Q: How does a binder cover a surface where leucine and isoleucine lie among lysines, glutamates and exposed backbone?

A: It has to bury the greasy groups without leaving the polar ones short of partners. That is the problem at this site on a bacterial GIY-YIG nuclease family protein. Every structure and binding effect here is computed, not measured.

Q: The target sequence is: MKNVTYILKCSDNSLYTGWTNDIKHRLKMHNEGKGAKYTRGRGPVELVYLEEFDTKQEAMSKEAKIKRLTRKEKLLLIENYQQEQKLNLEH

The starting nanobody, numbered sequentially like the target, is: QWQLVESGGGLVQAGGSLRLSCTASGFSLSLRQVGWYRQTAGNEREWVATIFILNLEIYADSVKGRFTISRDNAKNTVYLQMNSLKPEDTAVYYCAAYSRSRNAYSWGQGTPVTVSS

Each mutant is compared with the parent, the best design so far. What's the binding outcome of L56W?

A: No meaningful shift is predicted, so the parent stays. In the binder's CDR2 loop, Leu56 rests against the target's Ile23 and Lys24. Tryptophan keeps both and reaches target Leu50, while binder Thr50 loses its hydrogen bond to target Asn31. The extra bulk seems merely tolerated.

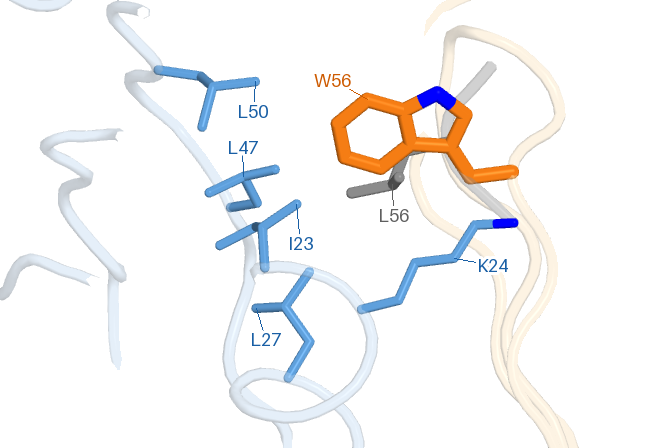
L56W beside target Ile23, Lys24 and Leu50, with the old side chain gray, the new one orange and target residues blue. In every panel, a dashed line is a polar contact in that particular model; only those that persist from model to model count as bonds in the text.

Q: Can you tell me whether E57T+S99D improves or worsens binding?

A: It improves predicted binding and becomes the parent. Position 57 in CDR2 only grazes target Lys24 before and after, and position 99 in CDR3 has no lasting contact either way. Binder Ile58 gains packing against target Asn31, but the contacts don't reveal which mutation helps.

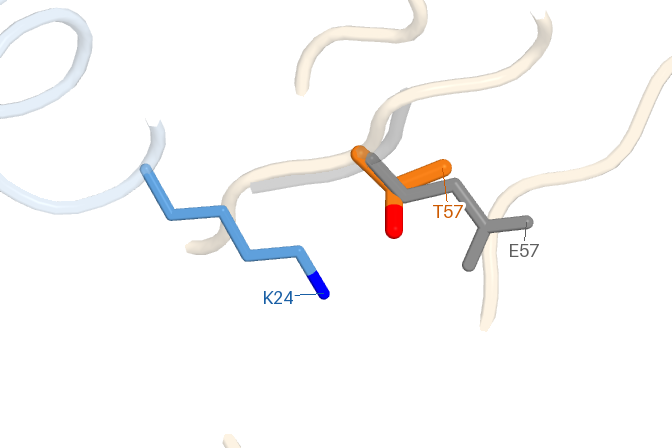
E57T near target Lys24.

Q: Does Y98R undermine what the parent already does well?

A: Yes, predicted binding falls. Tyr98 in CDR3 lies against target Lys9 and Glu46. Arginine forms a salt bridge with Glu46 and hydrogen-bonds to the target's Cys10 backbone, but binder Ile58 loses target Asn31, and binder Arg100 loses target Gln82. Those losses may outweigh the new charge pair.

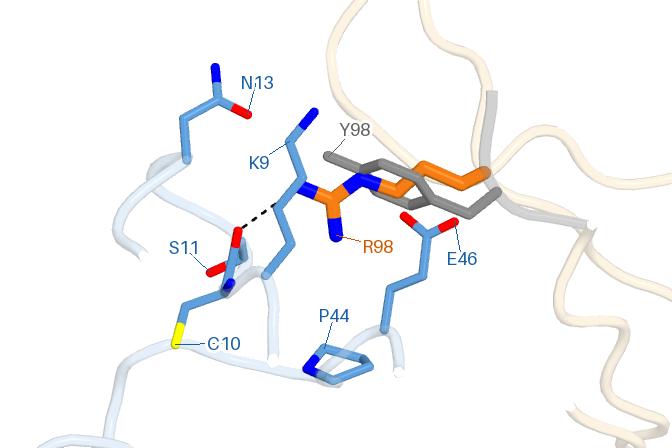
Y98R among target Lys9, Cys10 and Glu46.

Q: Does R100K compromise recognition of the target?

A: Yes, in the model it does. Arg100 in CDR3 makes a salt bridge with target Glu46 and a hydrogen bond with target Gln82. With lysine, no reliable bound arrangement emerges. Positive charge alone apparently cannot replace arginine's spread of hydrogen-bond donors.

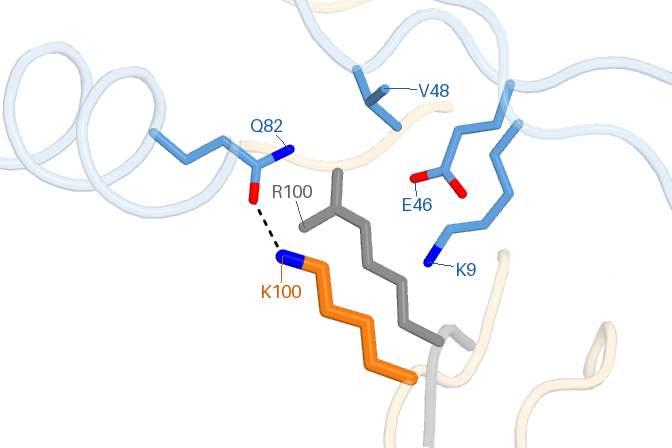
R100K near target Glu46 and Gln82.

Q: Is R100D enhancing, neutral or detrimental for affinity?

A: Detrimental, by prediction. Aspartate gives up both of arginine's interactions and finds no stable partner. It is short, and its negative charge probably suits target Glu46 poorly.

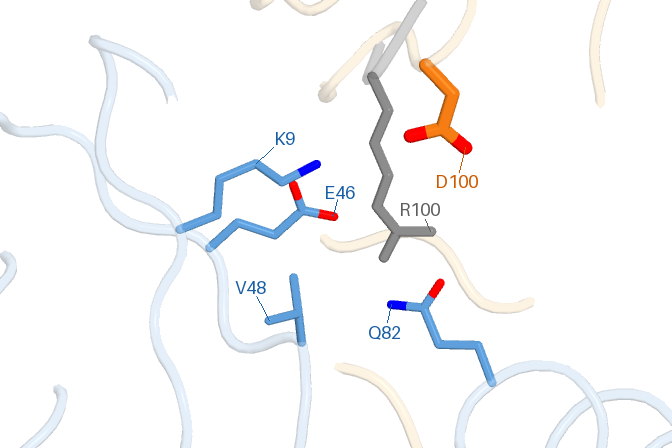
R100D with target Lys9, Glu46 and Gln82.

Q: Does R100I damage binding?

A: It does; modelled binding suffers, so the parent keeps Arg100. Isoleucine only brushes target Lys9 and Glu46. Its side chain cannot hydrogen-bond, which likely matters between these charged neighbors.

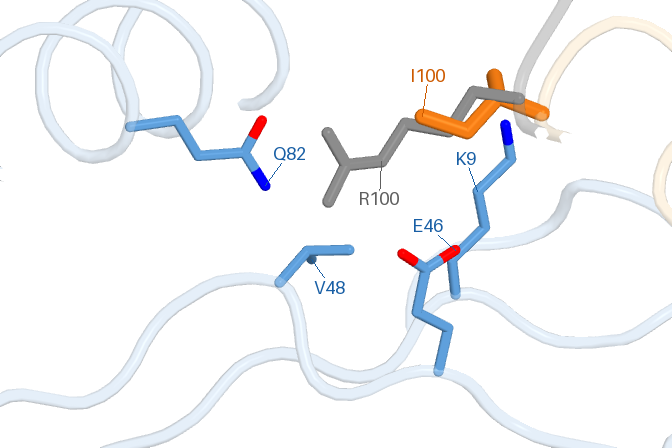
R100I beside target Lys9 and Glu46.

Q: What comes of T50V+L54I+R100Y?

A: No real shift in predicted binding, and none is kept. In CDR2, Val50 loses threonine's hydrogen bond to target Asn31, while Ile54 settles against target Leu50, which leucine only skimmed. Binder Tyr100 trades arginine's interactions for hydrogen bonds to the backbone of target Lys9 and Glu46, plus packing around them. Gains and losses may cancel.

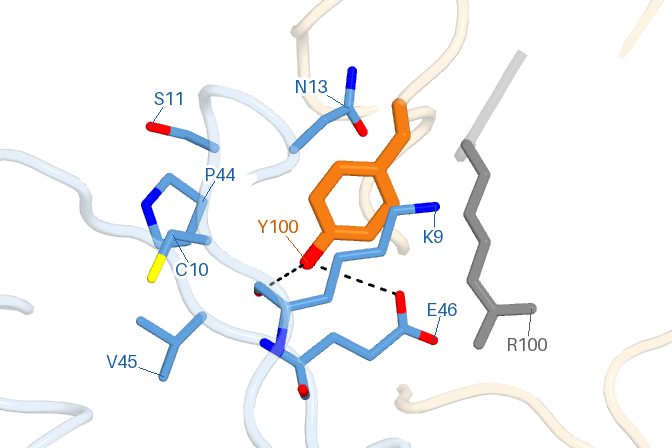
R100Y near target Lys9, Cys10, Ser11 and Glu46, with the old binder laid onto the new pose.

Q: Does S28T+F52M+L56I improve or worsen binding?

A: It worsens predicted binding greatly. In the parent, Ser28 in CDR1 has no lasting contact, Phe52 in CDR2 covers target Leu27 and Leu47, and binder Leu56 meets target Ile23 and Lys24. The mutant cannot be placed reliably, and this result alone cannot assign blame.

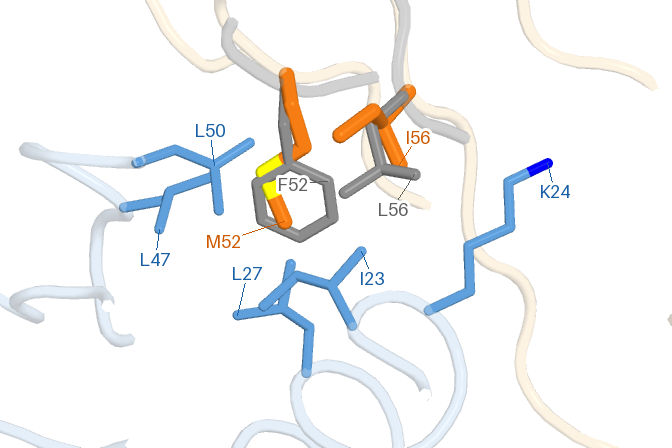
L56I and F52M near target Ile23, Lys24, Leu27 and Leu47.

Q: Does L56I alone undermine the parent?

A: No, it is predicted to build on it, and is carried forward. Ile56 keeps target Ile23 but lets go of Lys24, and binder Thr50 loses its bond to target Asn31. Isoleucine's branching may fit this hydrophobic spot better, though the contacts don't explain the gain.

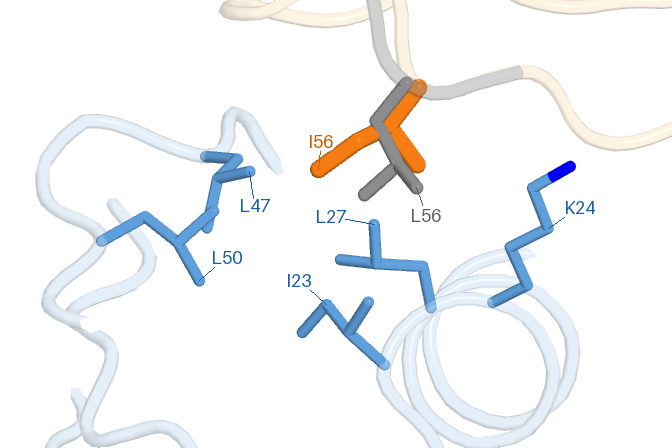
L56I beside target Ile23 and Lys24.

Q: Does S30G+Q33N compromise recognition?

A: Yes, severely, in the prediction. Both sit in CDR1, where position 30 hardly reaches target Leu89 either way. Binder Gln33 hydrogen-bonds to the backbone of target Val45 and Leu47. The shorter asparagine keeps Leu47 and bonds to Glu46, but loses Val45. Reduced reach along that strand could be the cost, as could glycine's flexibility.

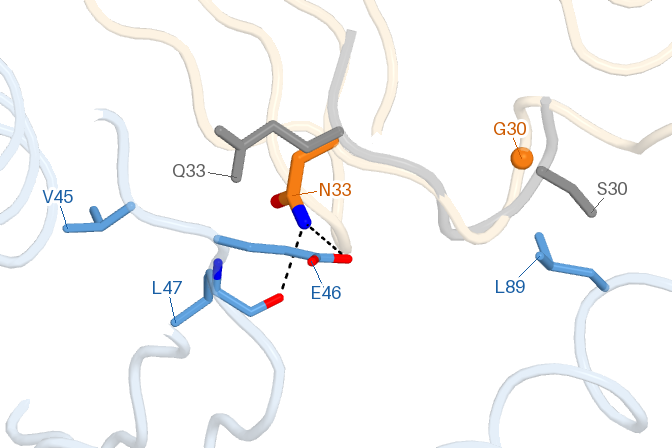
Q33N and S30G with target Val45, Glu46, Leu47 and Leu89.

Q: How would you classify the effect of T50F on affinity?

A: Enhancing, as computed, and it joins the parent. Binder Thr50 by now scarcely meets target Asn31, whereas phenylalanine lies against it. Binder Ile53 also gains target Tyr49, and binder Asn103 bonds to target Asn13. The ring plausibly fills space that threonine leaves open.

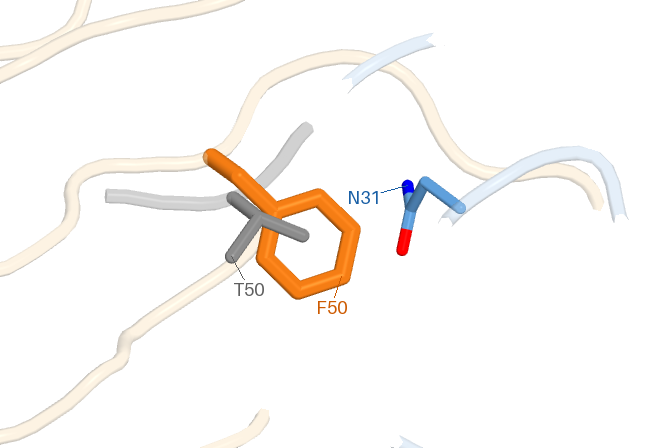
T50F beside target Asn31.

Q: Does L31R+L54D+N103S damage binding?

A: It does; predicted binding suffers badly, with no trustworthy pose. The parent's Leu31 in CDR1 nestles against target Gln85, Lys86 and Leu89, and its Leu54 against target Leu50. Its Asn103 in CDR3 hydrogen-bonds to target Lys9, Asn13 and the Ser11 backbone. Either putting charges into packed positions or shortening that polar side chain could be responsible.

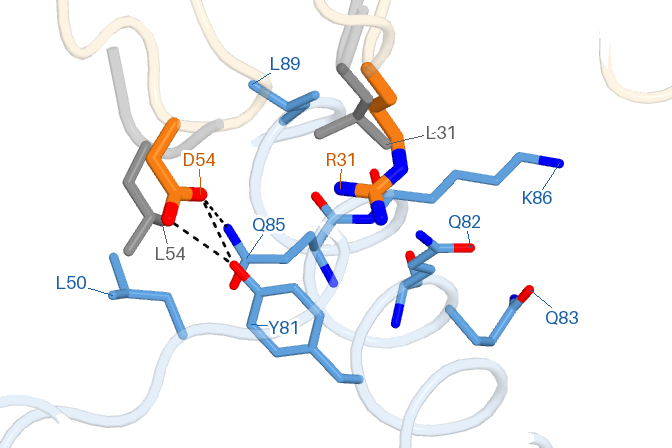
L31R and L54D near target Leu50, Gln85, Lys86 and Leu89.

Q: What's the binding outcome of F50L+Y59I?

A: A predicted reduction. Leucine still meets target Asn31, and position 59 in CDR2 stays at the fringe of target Lys28. Two aromatic rings are gone, but the contacts are alike and don't account for the drop.

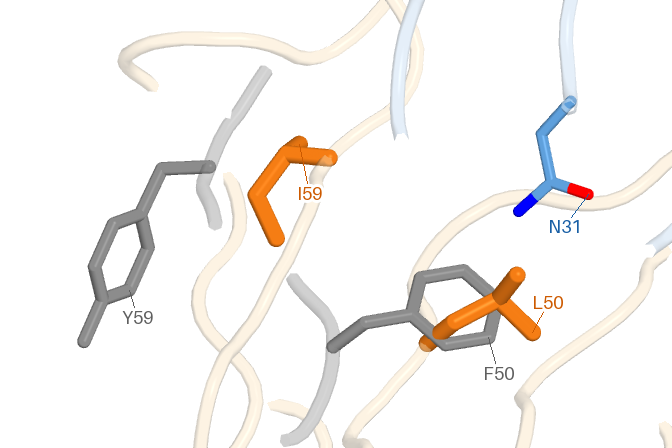
F50L and Y59I with target Asn31.

Q: Is binding better or worse with Q33T+F50N+Y98M?

A: Neither; it looks neutral in the model, and the parent stands. Binder Thr33 loses glutamine's bonds to the target strand but uses its own backbone to bond to target Glu46. Binder Asn50 swaps packing for a hydrogen bond with target Asn31, and Met98 keeps target Glu46 while losing Pro44. The new bonds may offset the losses.

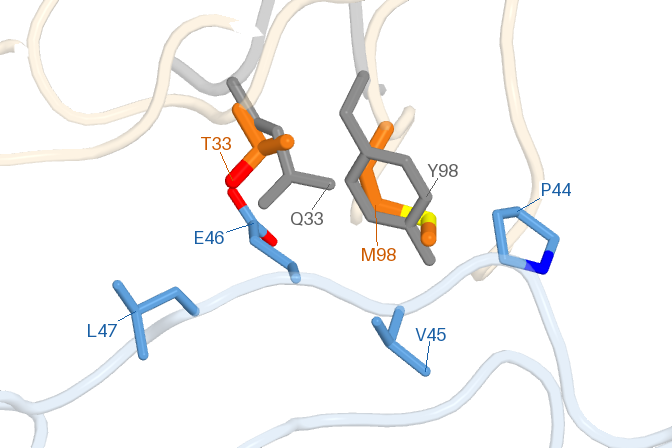
Q33T and Y98M along target Pro44, Val45, Glu46 and Leu47.

Q: Does F52M alone undermine what the parent does well?

A: Yes, predicted binding drops sharply, and no dependable pose remains. Binder Phe52 lays a broad, rigid ring over target Leu27 and Leu47, which flexible methionine apparently cannot imitate. This mutation could also explain the result for S28T+F52M+L56I.

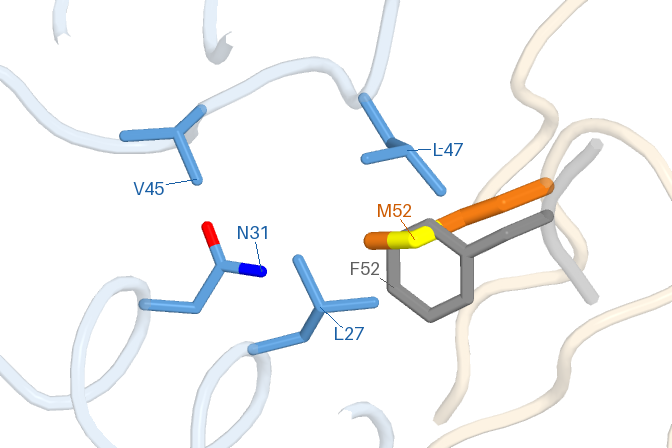
F52M beside target Leu27 and Leu47.

Q: Does I56H compromise recognition?

A: Yes, heavily, according to the model. Binder Ile56 sits against target Ile23, while the histidine mutant has no convincing placement. Since the larger tryptophan is tolerated in the starting design, polarity is a likelier problem than size.

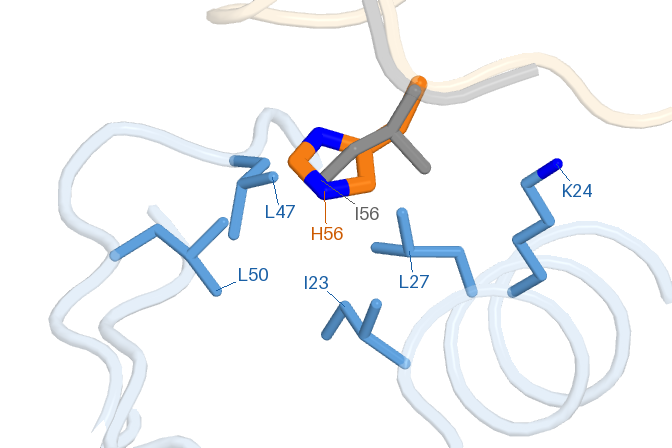
I56H near target Ile23, Lys24 and Leu50.

Q: Is L54R+Y98W+R100S enhancing, neutral or detrimental?

A: Enhancing for predicted affinity, so this is the new parent. Binder Arg54 keeps leucine's packing against target Leu50 and adds a salt bridge to target Glu52. Trp98 still covers target Pro44 and Glu46, adding a hydrogen bond to the latter. Ser100 replaces the salt bridge to Glu46 with a hydrogen bond, and its backbone bonds to target Lys9. The credit belongs to the set.

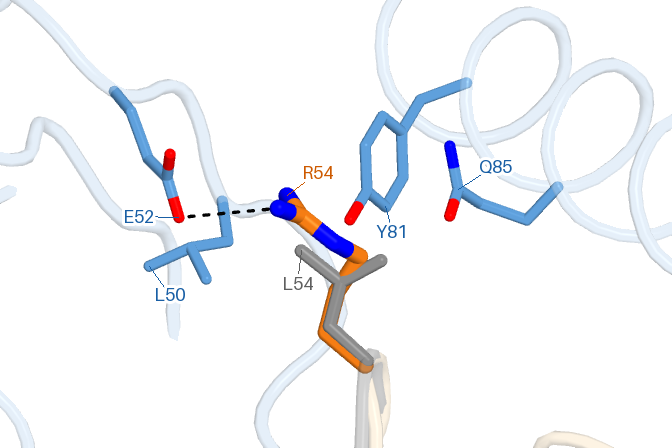
L54R beside target Leu50 and Glu52.

Q: Does F50H+I53M+W98R damage binding?

A: It does; computed binding declines. Binder His50 only grazes target Asn31, where phenylalanine packs. Met53 in CDR2 keeps target Leu47 and Tyr81 but exchanges Tyr49 for Val48. Binder Arg98 gains a salt bridge to target Glu46 and bonds to the backbone of Cys10 and Pro44. The result echoes Y98R, though any of the three could contribute.

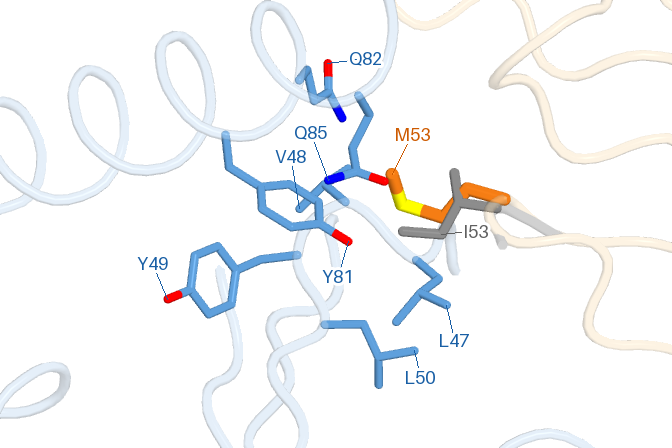
I53M among target Leu47, Val48, Tyr49 and Tyr81.

Q: What does W98Y do to binding?

A: It brings a predicted improvement and is kept. Tyrosine covers target Pro44 and Glu46 as tryptophan does, but without the hydrogen bond, so the contacts don't explain the gain. The smaller ring may fit more easily. This suggests that L54R+Y98W+R100S owes its advantage to L54R, R100S or both.

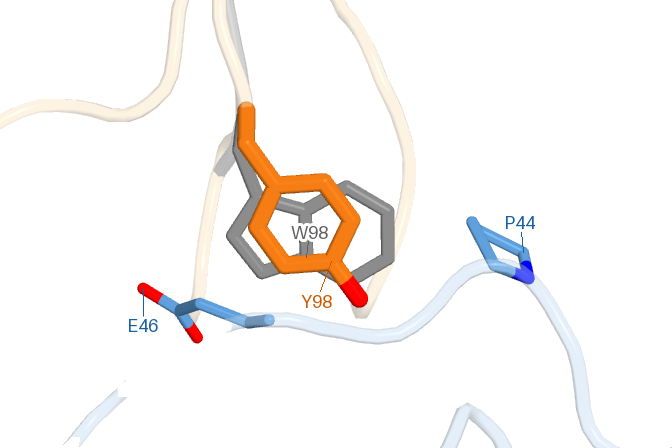
W98Y beside target Pro44 and Glu46.

Q: Which design comes out best overall?

A: The one carrying T50F+L54R+L56I+E57T+S99D+R100S. It is predicted to bind far better than the start, with a confidently modelled interface. Its sequence is: QWQLVESGGGLVQAGGSLRLSCTASGFSLSLRQVGWYRQTAGNEREWVAFIFIRNITIYADSVKGRFTISRDNAKNTVYLQMNSLKPEDTAVYYCAAYDSSRNAYSWGQGTPVTVSS

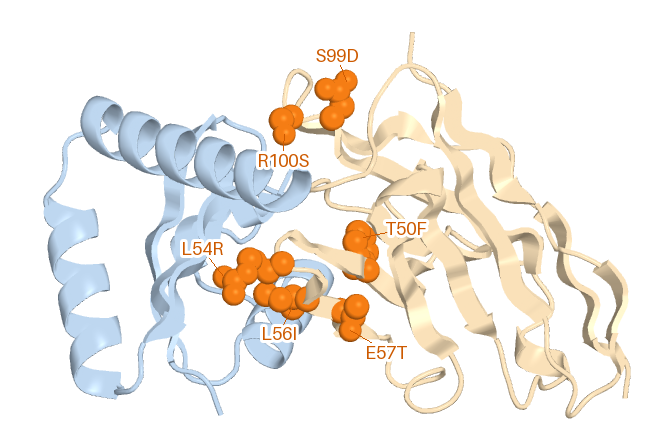
The whole final complex, with the target pale blue, the binder pale orange and side chains that differ from the start as orange spheres.

Q: So what does this target want from a binder?

A: The predictions favor a hydrophobic center built on CDR2. The binder's Phe52 covers target Leu27 and Leu47, its Ile56 meets target Ile23 and Leu50, and its Phe50 lies against target Asn31. Its Ile53 and Ile58 extend that packing, as does its Leu31 on the helix bearing target Leu89, though none of those three is varied alone.

Around that center, they favor polar groups with the right reach: binder Gln33 for the backbone of target Val45 and Leu47, and binder Asn103 for target Lys9, Ser11 and Asn13. Binder Arg54 and Ser100 are favored together, facing target Glu52 and Glu46 respectively. Over target Pro44 and Glu46, tyrosine at binder position 98 does better than tryptophan or arginine.

They disfavor methionine at binder position 52, histidine at 56, and lysine, aspartate or isoleucine in place of Arg100, along with the combinations S30G+Q33N and L31R+L54D+N103S. An added salt bridge or hydrogen bond does not by itself raise predicted affinity here; it seems to need a side chain that also suits the surrounding packing.